The target was a bacterial anti-sigma factor antagonist.

Target sequence: MSSHIKESSLQDGKIQVLKLKGNFVGGDETDELQNTIKKLSEEGNLKLVIDLGEVSYLNSSALGVLISAHANYTKREGKVKLCQLNKNLENLFVITKLSLIFDTYPSEMEAVASFSD

Starting minibinder sequence: DQILQDDIQIQRELIRTVKKLKAKADPENARYYRRLLKFLRAILRELRAQAGLPPGTDEYDQPDPDDDQ

Co-folded model of the target and the binder:
């Protein structure tokens, strides 16, 4: 069981949720995130929620993992959605203009509900 | 000011990271990353202009050799 990533699934496995904890700064924790997303993608997942509610900081390497996930899901006509960004993460996404690329939601529930539109 | 300089540094590091992604990508993803890099470089240019820095002097605002494909 990872101390940085908690996996759960909803709707008979159609929606996968990753709850991240701590700082993601390009170390083993970021590699684990990349490998987890790759595993879910290879298993055919098309609807991924990444819950950032317990994440304090993301560096450029971690942002790269999220960008790569977005690219790979988009070309398979899937979606990656983010939720529970704290103020520092919201500012980071605005400054980098990643807020124009990623769908973000205030809560995990709202992110999951958005797949039903 | 210091907020603007911090923003510039963040943008430079993001550009560097996306360049690494592009270098390892298959052709379809490489096109995606190439387009993203053009977007990120435009943001870097705007931030540098706001800071009063000269245009065209940032190493991260240089296209890769194969961007003219």
């Amino acid at each position: 069981m990872s101390s940085h990533i908690k996996e759960s699934s909803l709707q008979d496995g159609k929606i996968q949720v990753l709850k991240l904890k701590g700082n993601f700064v390009g170390g083993d924790e970021t590699d684990e995130l990349q490998n987890t997303i790759k595993k879910l993608s290879e298993e055919g997942n098309l609807k991924l929620v990444i819950d950032l509610g317990e994440v304090s900081y993301l560096n450029s390497s971690a942002l790269g993992v999220l960008i790569s996930a977005h690219a790979n899901y988009t070309k398979r006509e899937g979606k990656v959605k983010l939720c529970q960004l704290n103020k520092n993460l919201e500012n980071l996404f605005v400054i980098t203009k990643l807020s124009l690329i990623f769908d973000t939601y205030p809560s995990e529930m709202e992110a999951v509900a958005s797949f039903s539109d | 000011d210091q907020i603007l300089q911090d923003d510039i540094q963040i943008q430079r590091e993001l550009i560097r990271t996306v360049k690494k992604l592009k270098a390892k990508a298959d052709p379809e993803n490489a096109r995606y990353y190439r387009r993203l890099l053009k977007f990120l470089r435009a943001i870097l240019r705007e931030l540098r202009a706001q800071a009063g820095l000269p245009p065209g002097t940032d190493e991260y605002d240089q296209p890769d050799p194969d961007d003219d494909q």

All structures and effects described here were derived by computation, and none was measured by experiment.

The first candidate carried I10F, which was predicted to render the binder far more potent at binding the target than the starting design. In the binder's first helix, I10 had rested against target L92 alone. F10 kept that contact and extended to target N59, S60, L63 and T96, so the larger ring probably filled a space that isoleucine had left open. Elsewhere, binder Y32 gained packing against target H70, and binder Y33 against target I67. This candidate became the incumbent, the design on which further substitutions were made.

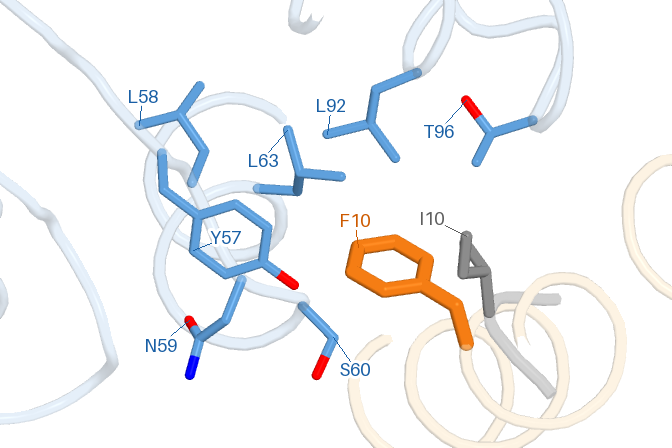
I10F beside target Y57, L58, N59, S60, L63, L92 and T96, with the old side chain in gray, the new one in orange and target residues in blue. Throughout, dashed lines are the polar contacts of just the one model drawn; the description keeps to bonds found in a majority of the models.

Modeling suggested that, upon I43T, the binder gained affinity for the target. I43, in the second helix, had lain against the target's loop residue K97, whereas T43 met both K97 and T96. Threonine is branched like isoleucine but smaller and more polar, which may have suited these partly polar neighbors. I43T joined I10F in the incumbent.

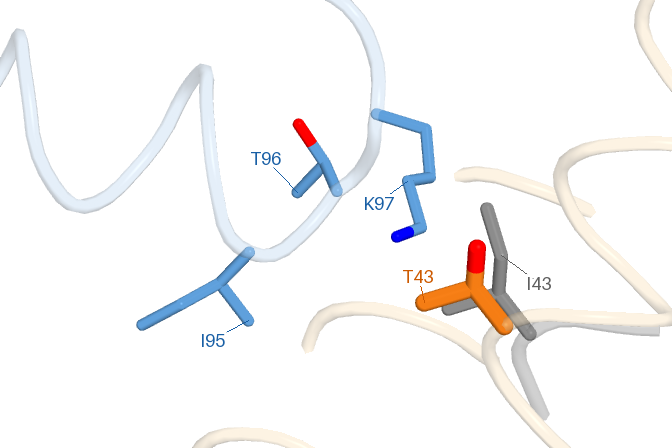
I43T with target I95, T96 and K97.

The D7Y variant looked, in the predictions, like neither a better nor a worse binder than the incumbent. Aspartate and tyrosine at this first-helix position both leaned on target I95. The aromatic ring found no additional partner, which may explain why its extra surface brought nothing. D7 was retained.

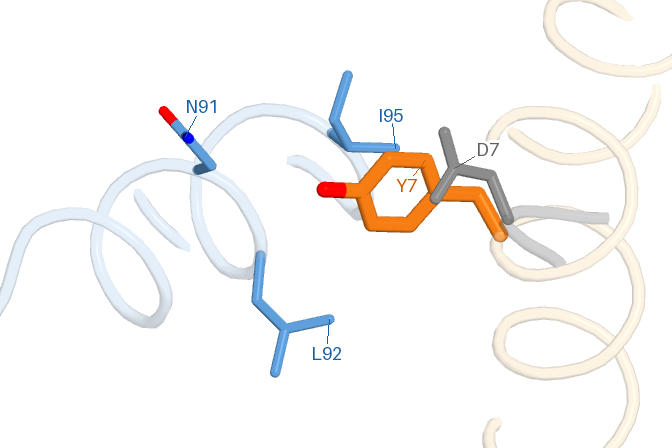
D7Y with target N91, L92 and I95.

The computed outcome of L40H was a large loss of binding to the target. L40, in the second helix, had only grazed target T96, while H40 settled against target L98. Placing a polar ring beside a hydrophobic side chain may have been costly, or leucine may have mattered for the binder's own packing. The incumbent kept L40.

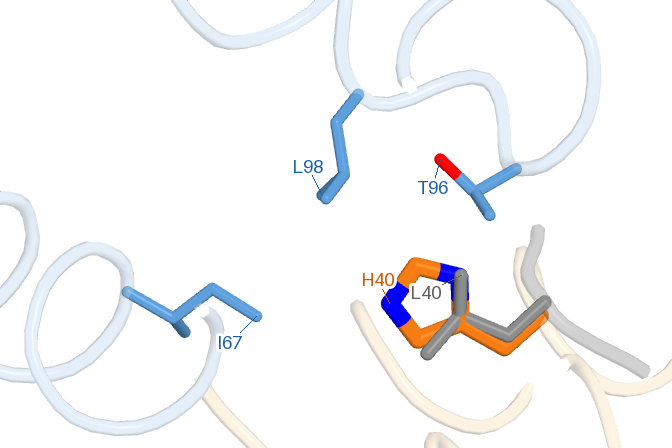
L40H with target I67, T96 and L98.

Y32V was predicted to make the binder less potent at binding the target than the incumbent. From the second helix, Y32 had formed a hydrogen bond with target H70 and packed against both H70 and A71. Valine, short and without a hydroxyl, reached only A71. A new contact between binder N29 and target A71 apparently did not make up for losing H70, and the substitution was dropped.

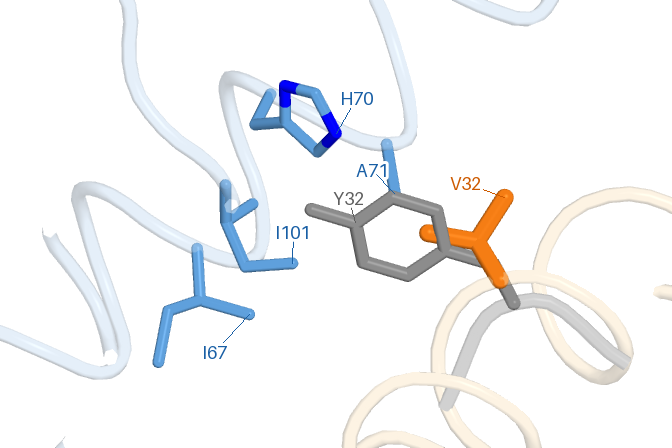
Y32V with target I67, H70, A71 and I101.

Modeling suggested that, upon F10I, the binder lost much of its affinity for the target. Restoring the starting residue removed the contacts with target N59, L63 and T96 and left only L92. This reversal indicated that the phenyl ring still mattered with T43 present in the binder, and F10 stayed.

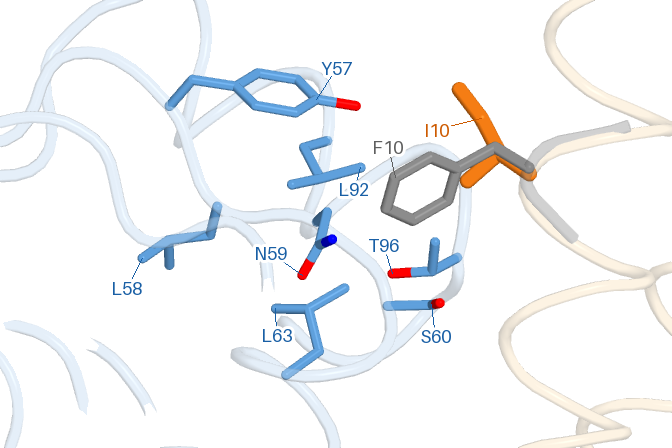
F10I with target Y57, L58, N59, S60, L63, L92 and T96.

As modeled, the F10H variant looked like a far worse binder than the incumbent. Where F10 had nestled among target N59, L63, L92 and T96, histidine merely brushed Y57 and L92. A flat ring alone was evidently not enough, and the site seemed to need the size and hydrophobicity of phenylalanine. The incumbent was unchanged.

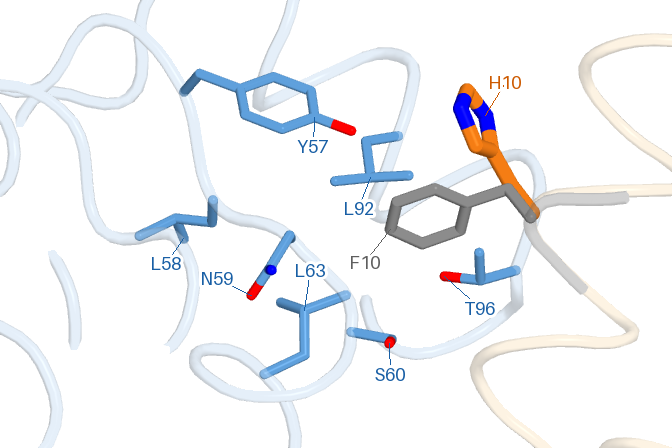
F10H with target Y57, L58, N59, S60, L63, L92 and T96.

The predicted outcome of T17H was a loss of binding to the target. T17, in the first helix, had made only glancing contact with target S60, S61 and G64. H17 formed a hydrogen bond to S60 and packed against S60 and S61, so the contacts alone did not explain the loss. The bulky ring may have been awkward to accommodate so close to the target helix. T17 was kept.

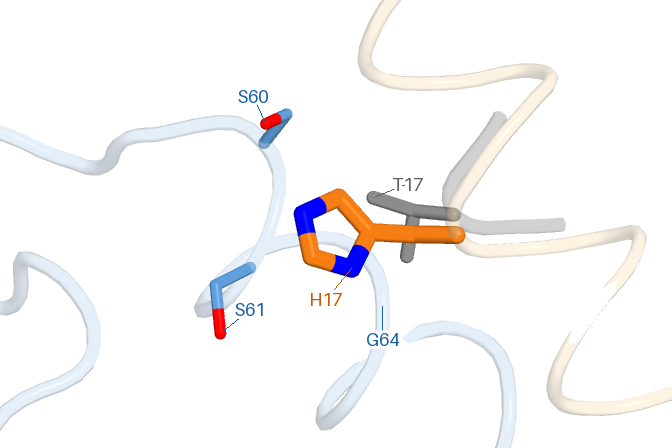
T17H with target S60, S61 and G64.

Y32I was expected to leave the binder less potent at binding the target than the incumbent. Like valine, isoleucine held on to target A71 but gave up both the hydrogen bond and the packing with target H70. The two results pointed to the value of reaching H70, although they did not separate the contribution of the tyrosine ring from that of its hydroxyl. Y32 remained.

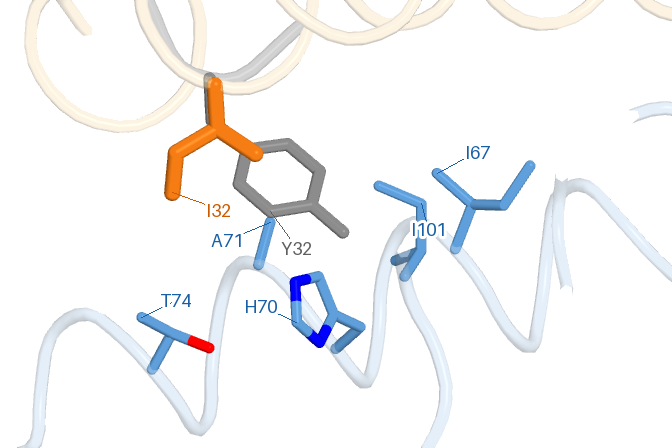
Y32I with target I67, H70, A71, T74 and I101.

Modeling suggested that, upon E28A, the binder retained its affinity for the target. Early in the second helix, both glutamate and alanine touched target K75, which implied that a negative charge here contributed little. Meanwhile, target I67 gained a contact with binder L21 and lost the one with binder Y33. With no net advantage, the candidate was set aside.

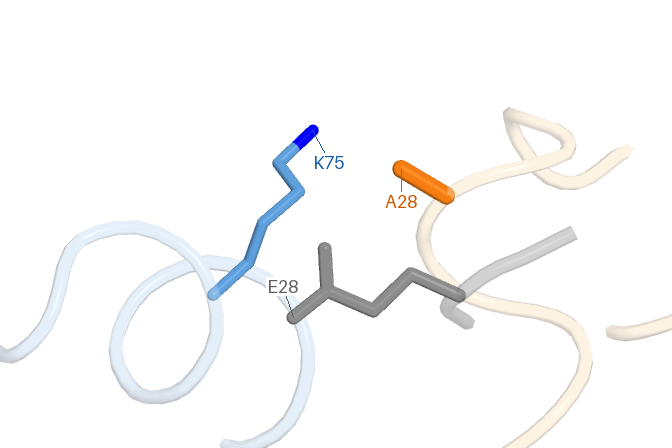
E28A with target K75.

The Y33R variant looked, by computation, like a much worse binder than the incumbent. Y33, in the second helix, had covered target I67 and A71, whereas the arginine could not be placed with any certainty. A flexible, charged side chain would plausibly be a poor match for that nonpolar patch, but there were no reliable new contacts to confirm this reading. Y33 was retained.

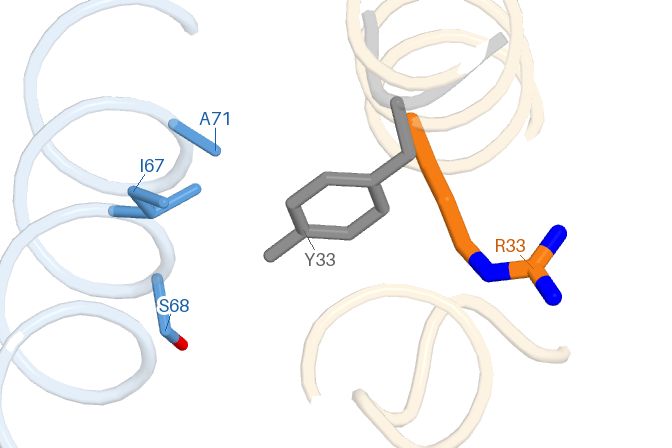
Y33R with target I67, S68 and A71.

The modeled outcome of Y33F was no real change in binding to the target. Phenylalanine sat against target I67 and A71 just as tyrosine had, suggesting that the ring did the work and the hydroxyl was dispensable. Elsewhere, binder T17 gained a hydrogen bond to target S60, and binder L21 lost its contact with target S68. The incumbent kept its tyrosine.

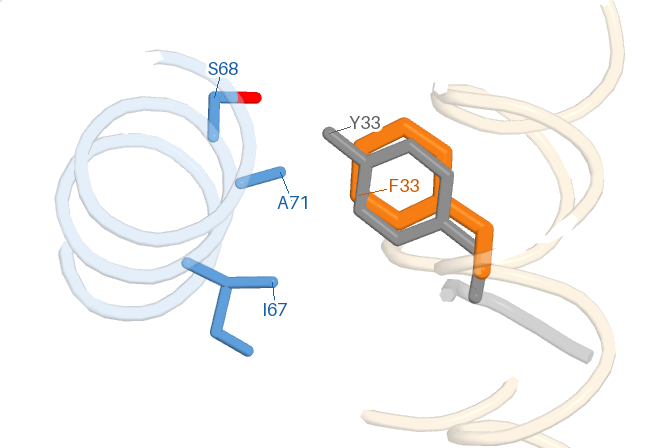
Y33F with target I67, S68 and A71.

E13F was predicted to render the binder less potent at binding the target than the incumbent. At this first-helix position, glutamate and phenylalanine alike only skimmed target S60, so the contacts offered no explanation. One possibility was that a well-solvated charge had been traded for a hydrophobic ring with nowhere to bury itself. The substitution was not carried forward.

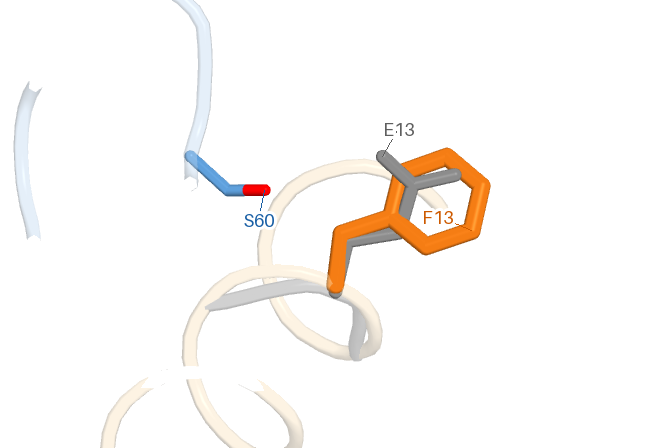
E13F with target S60.

Modeling suggested that, upon L40Y, the binder suffered a large drop in affinity for the target. In place of leucine's faint touch on target T96, tyrosine pressed against that residue and formed a hydrogen bond to its backbone. As with histidine, closer contact accompanied a far poorer result. Both rings are more rigid and more polar than leucine, and either might have disturbed the fit of the binder's helices against each other or the target. L40 stayed.

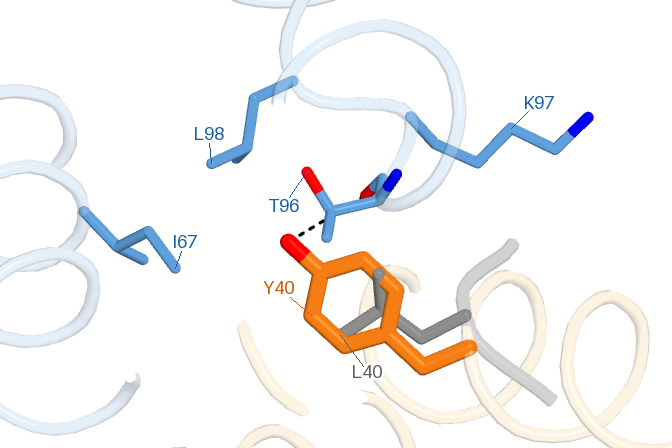
L40Y with target I67, T96, K97 and L98.

In the predictions, the Q11H variant looked like a worse binder than the incumbent. Q11, in the first helix, had been just within reach of target I95 and T96. H11 packed against both and formed a hydrogen bond to the backbone of I95, but binder D7 lost its own contact with I95. Histidine may thus have gained its place at a neighbor's expense, and Q11 was kept.

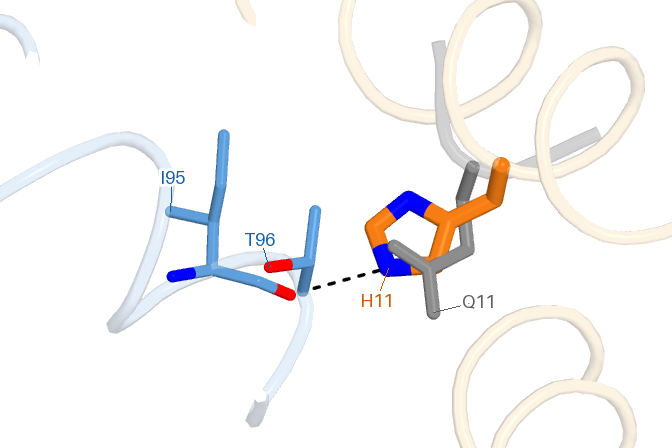
Q11H with target I95 and T96.

The computed outcome of T17D was essentially unchanged binding to the target. Threonine had sat loosely by target S60, S61 and G64, while aspartate packed against S60 and made hydrogen bonds to it and to the backbone of S61. A carboxylate generally suits the start of a helix, where these serines lay, but the cost of shedding its water may have canceled the benefit. The incumbent kept T17.

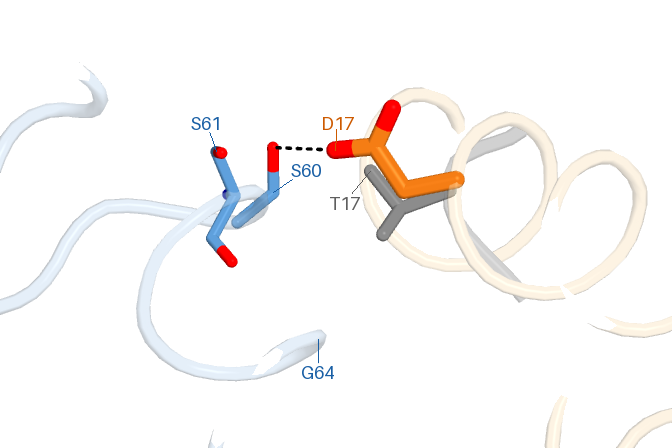
T17D with target S60, S61 and G64.

F39L was predicted to make the binder more potent at binding the target than the incumbent. F39, in the second helix, had touched target K97 and L100 in the starting design but had no consistent partner in the incumbent. L39 packed against target K97 and I101. The smaller, more adaptable side chain probably fitted this surface more readily while remaining hydrophobic. This candidate became the incumbent.

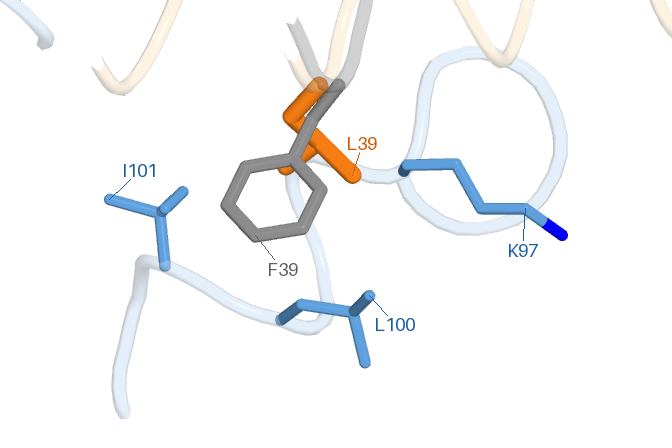
F39L with target K97, L100 and I101.

Modeling suggested that, upon K19R, the binder kept about the same affinity for the target. Neither lysine nor arginine at this first-helix position made lasting contact with the target. An exchange that preserved the positive charge away from the interface presumably had little to act on, and K19 was retained.

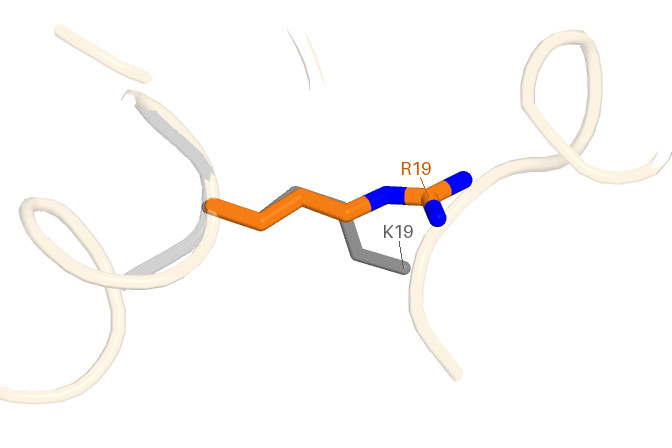
K19R, with no target residue near enough to be drawn.

The best design overall combined I10F, I43T and F39L. It was predicted to bind far better than the starting design, and its interface was modeled with confidence.

Final minibinder sequence: DQILQDDIQFQRELIRTVKKLKAKADPENARYYRRLLKLLRATLRELRAQAGLPPGTDEYDQPDPDDDQ

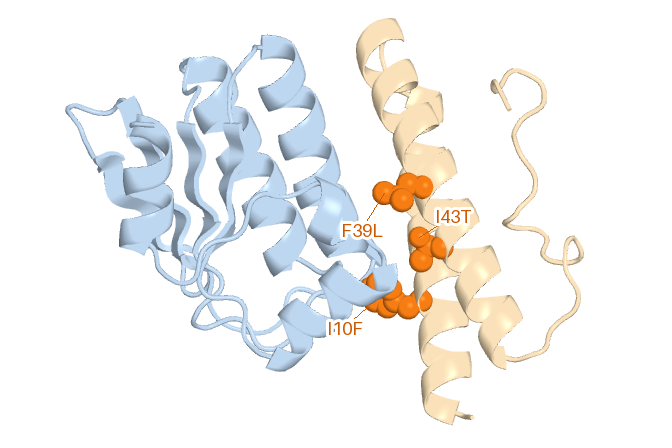
The whole final complex, with the target in pale blue, the binder in pale orange and the side chains from I10F, F39L and I43T as orange spheres.

Taken together, the predictions favored a binder that covered the target's nonpolar surface with well-fitted hydrophobic side chains. The clearest preference was for phenylalanine at binder position 10, set among target N59, S60, L63, L92 and T96, where isoleucine and histidine were far poorer. Binder position 33 favored an aromatic ring, either tyrosine or phenylalanine, over target I67 and A71. Near target K97, smaller residues did better, with leucine preferred to phenylalanine at binder position 39 and threonine to isoleucine at 43. Other binder leucines completed the surface but were never varied: L14 on target L63, T96 and L98, L21 on target G64 and S68, and L36 on target I67 and I101.

Among the polar contacts, the predictions favored tyrosine at binder position 32, which could reach target H70 and form a hydrogen bond with it. The salt bridge from binder D26 to target K75 and the hydrogen bond from binder N29 to target N72 were present in both the starting and final designs, though their worth was untested. Binder positions 7, 19 and 28 tolerated the substitutions tried, and position 17 accepted aspartate, all without predicted gain.

The predictions argued against short branched residues at binder position 32, arginine at 33, phenylalanine at 13, histidine at 11 or 17, and histidine or tyrosine in place of L40. At positions 11, 17 and 40, these rings added target contacts, sometimes even hydrogen bonds, yet lowered predicted binding, so a side chain's fit to its surroundings appeared to matter more than simply touching more of the target.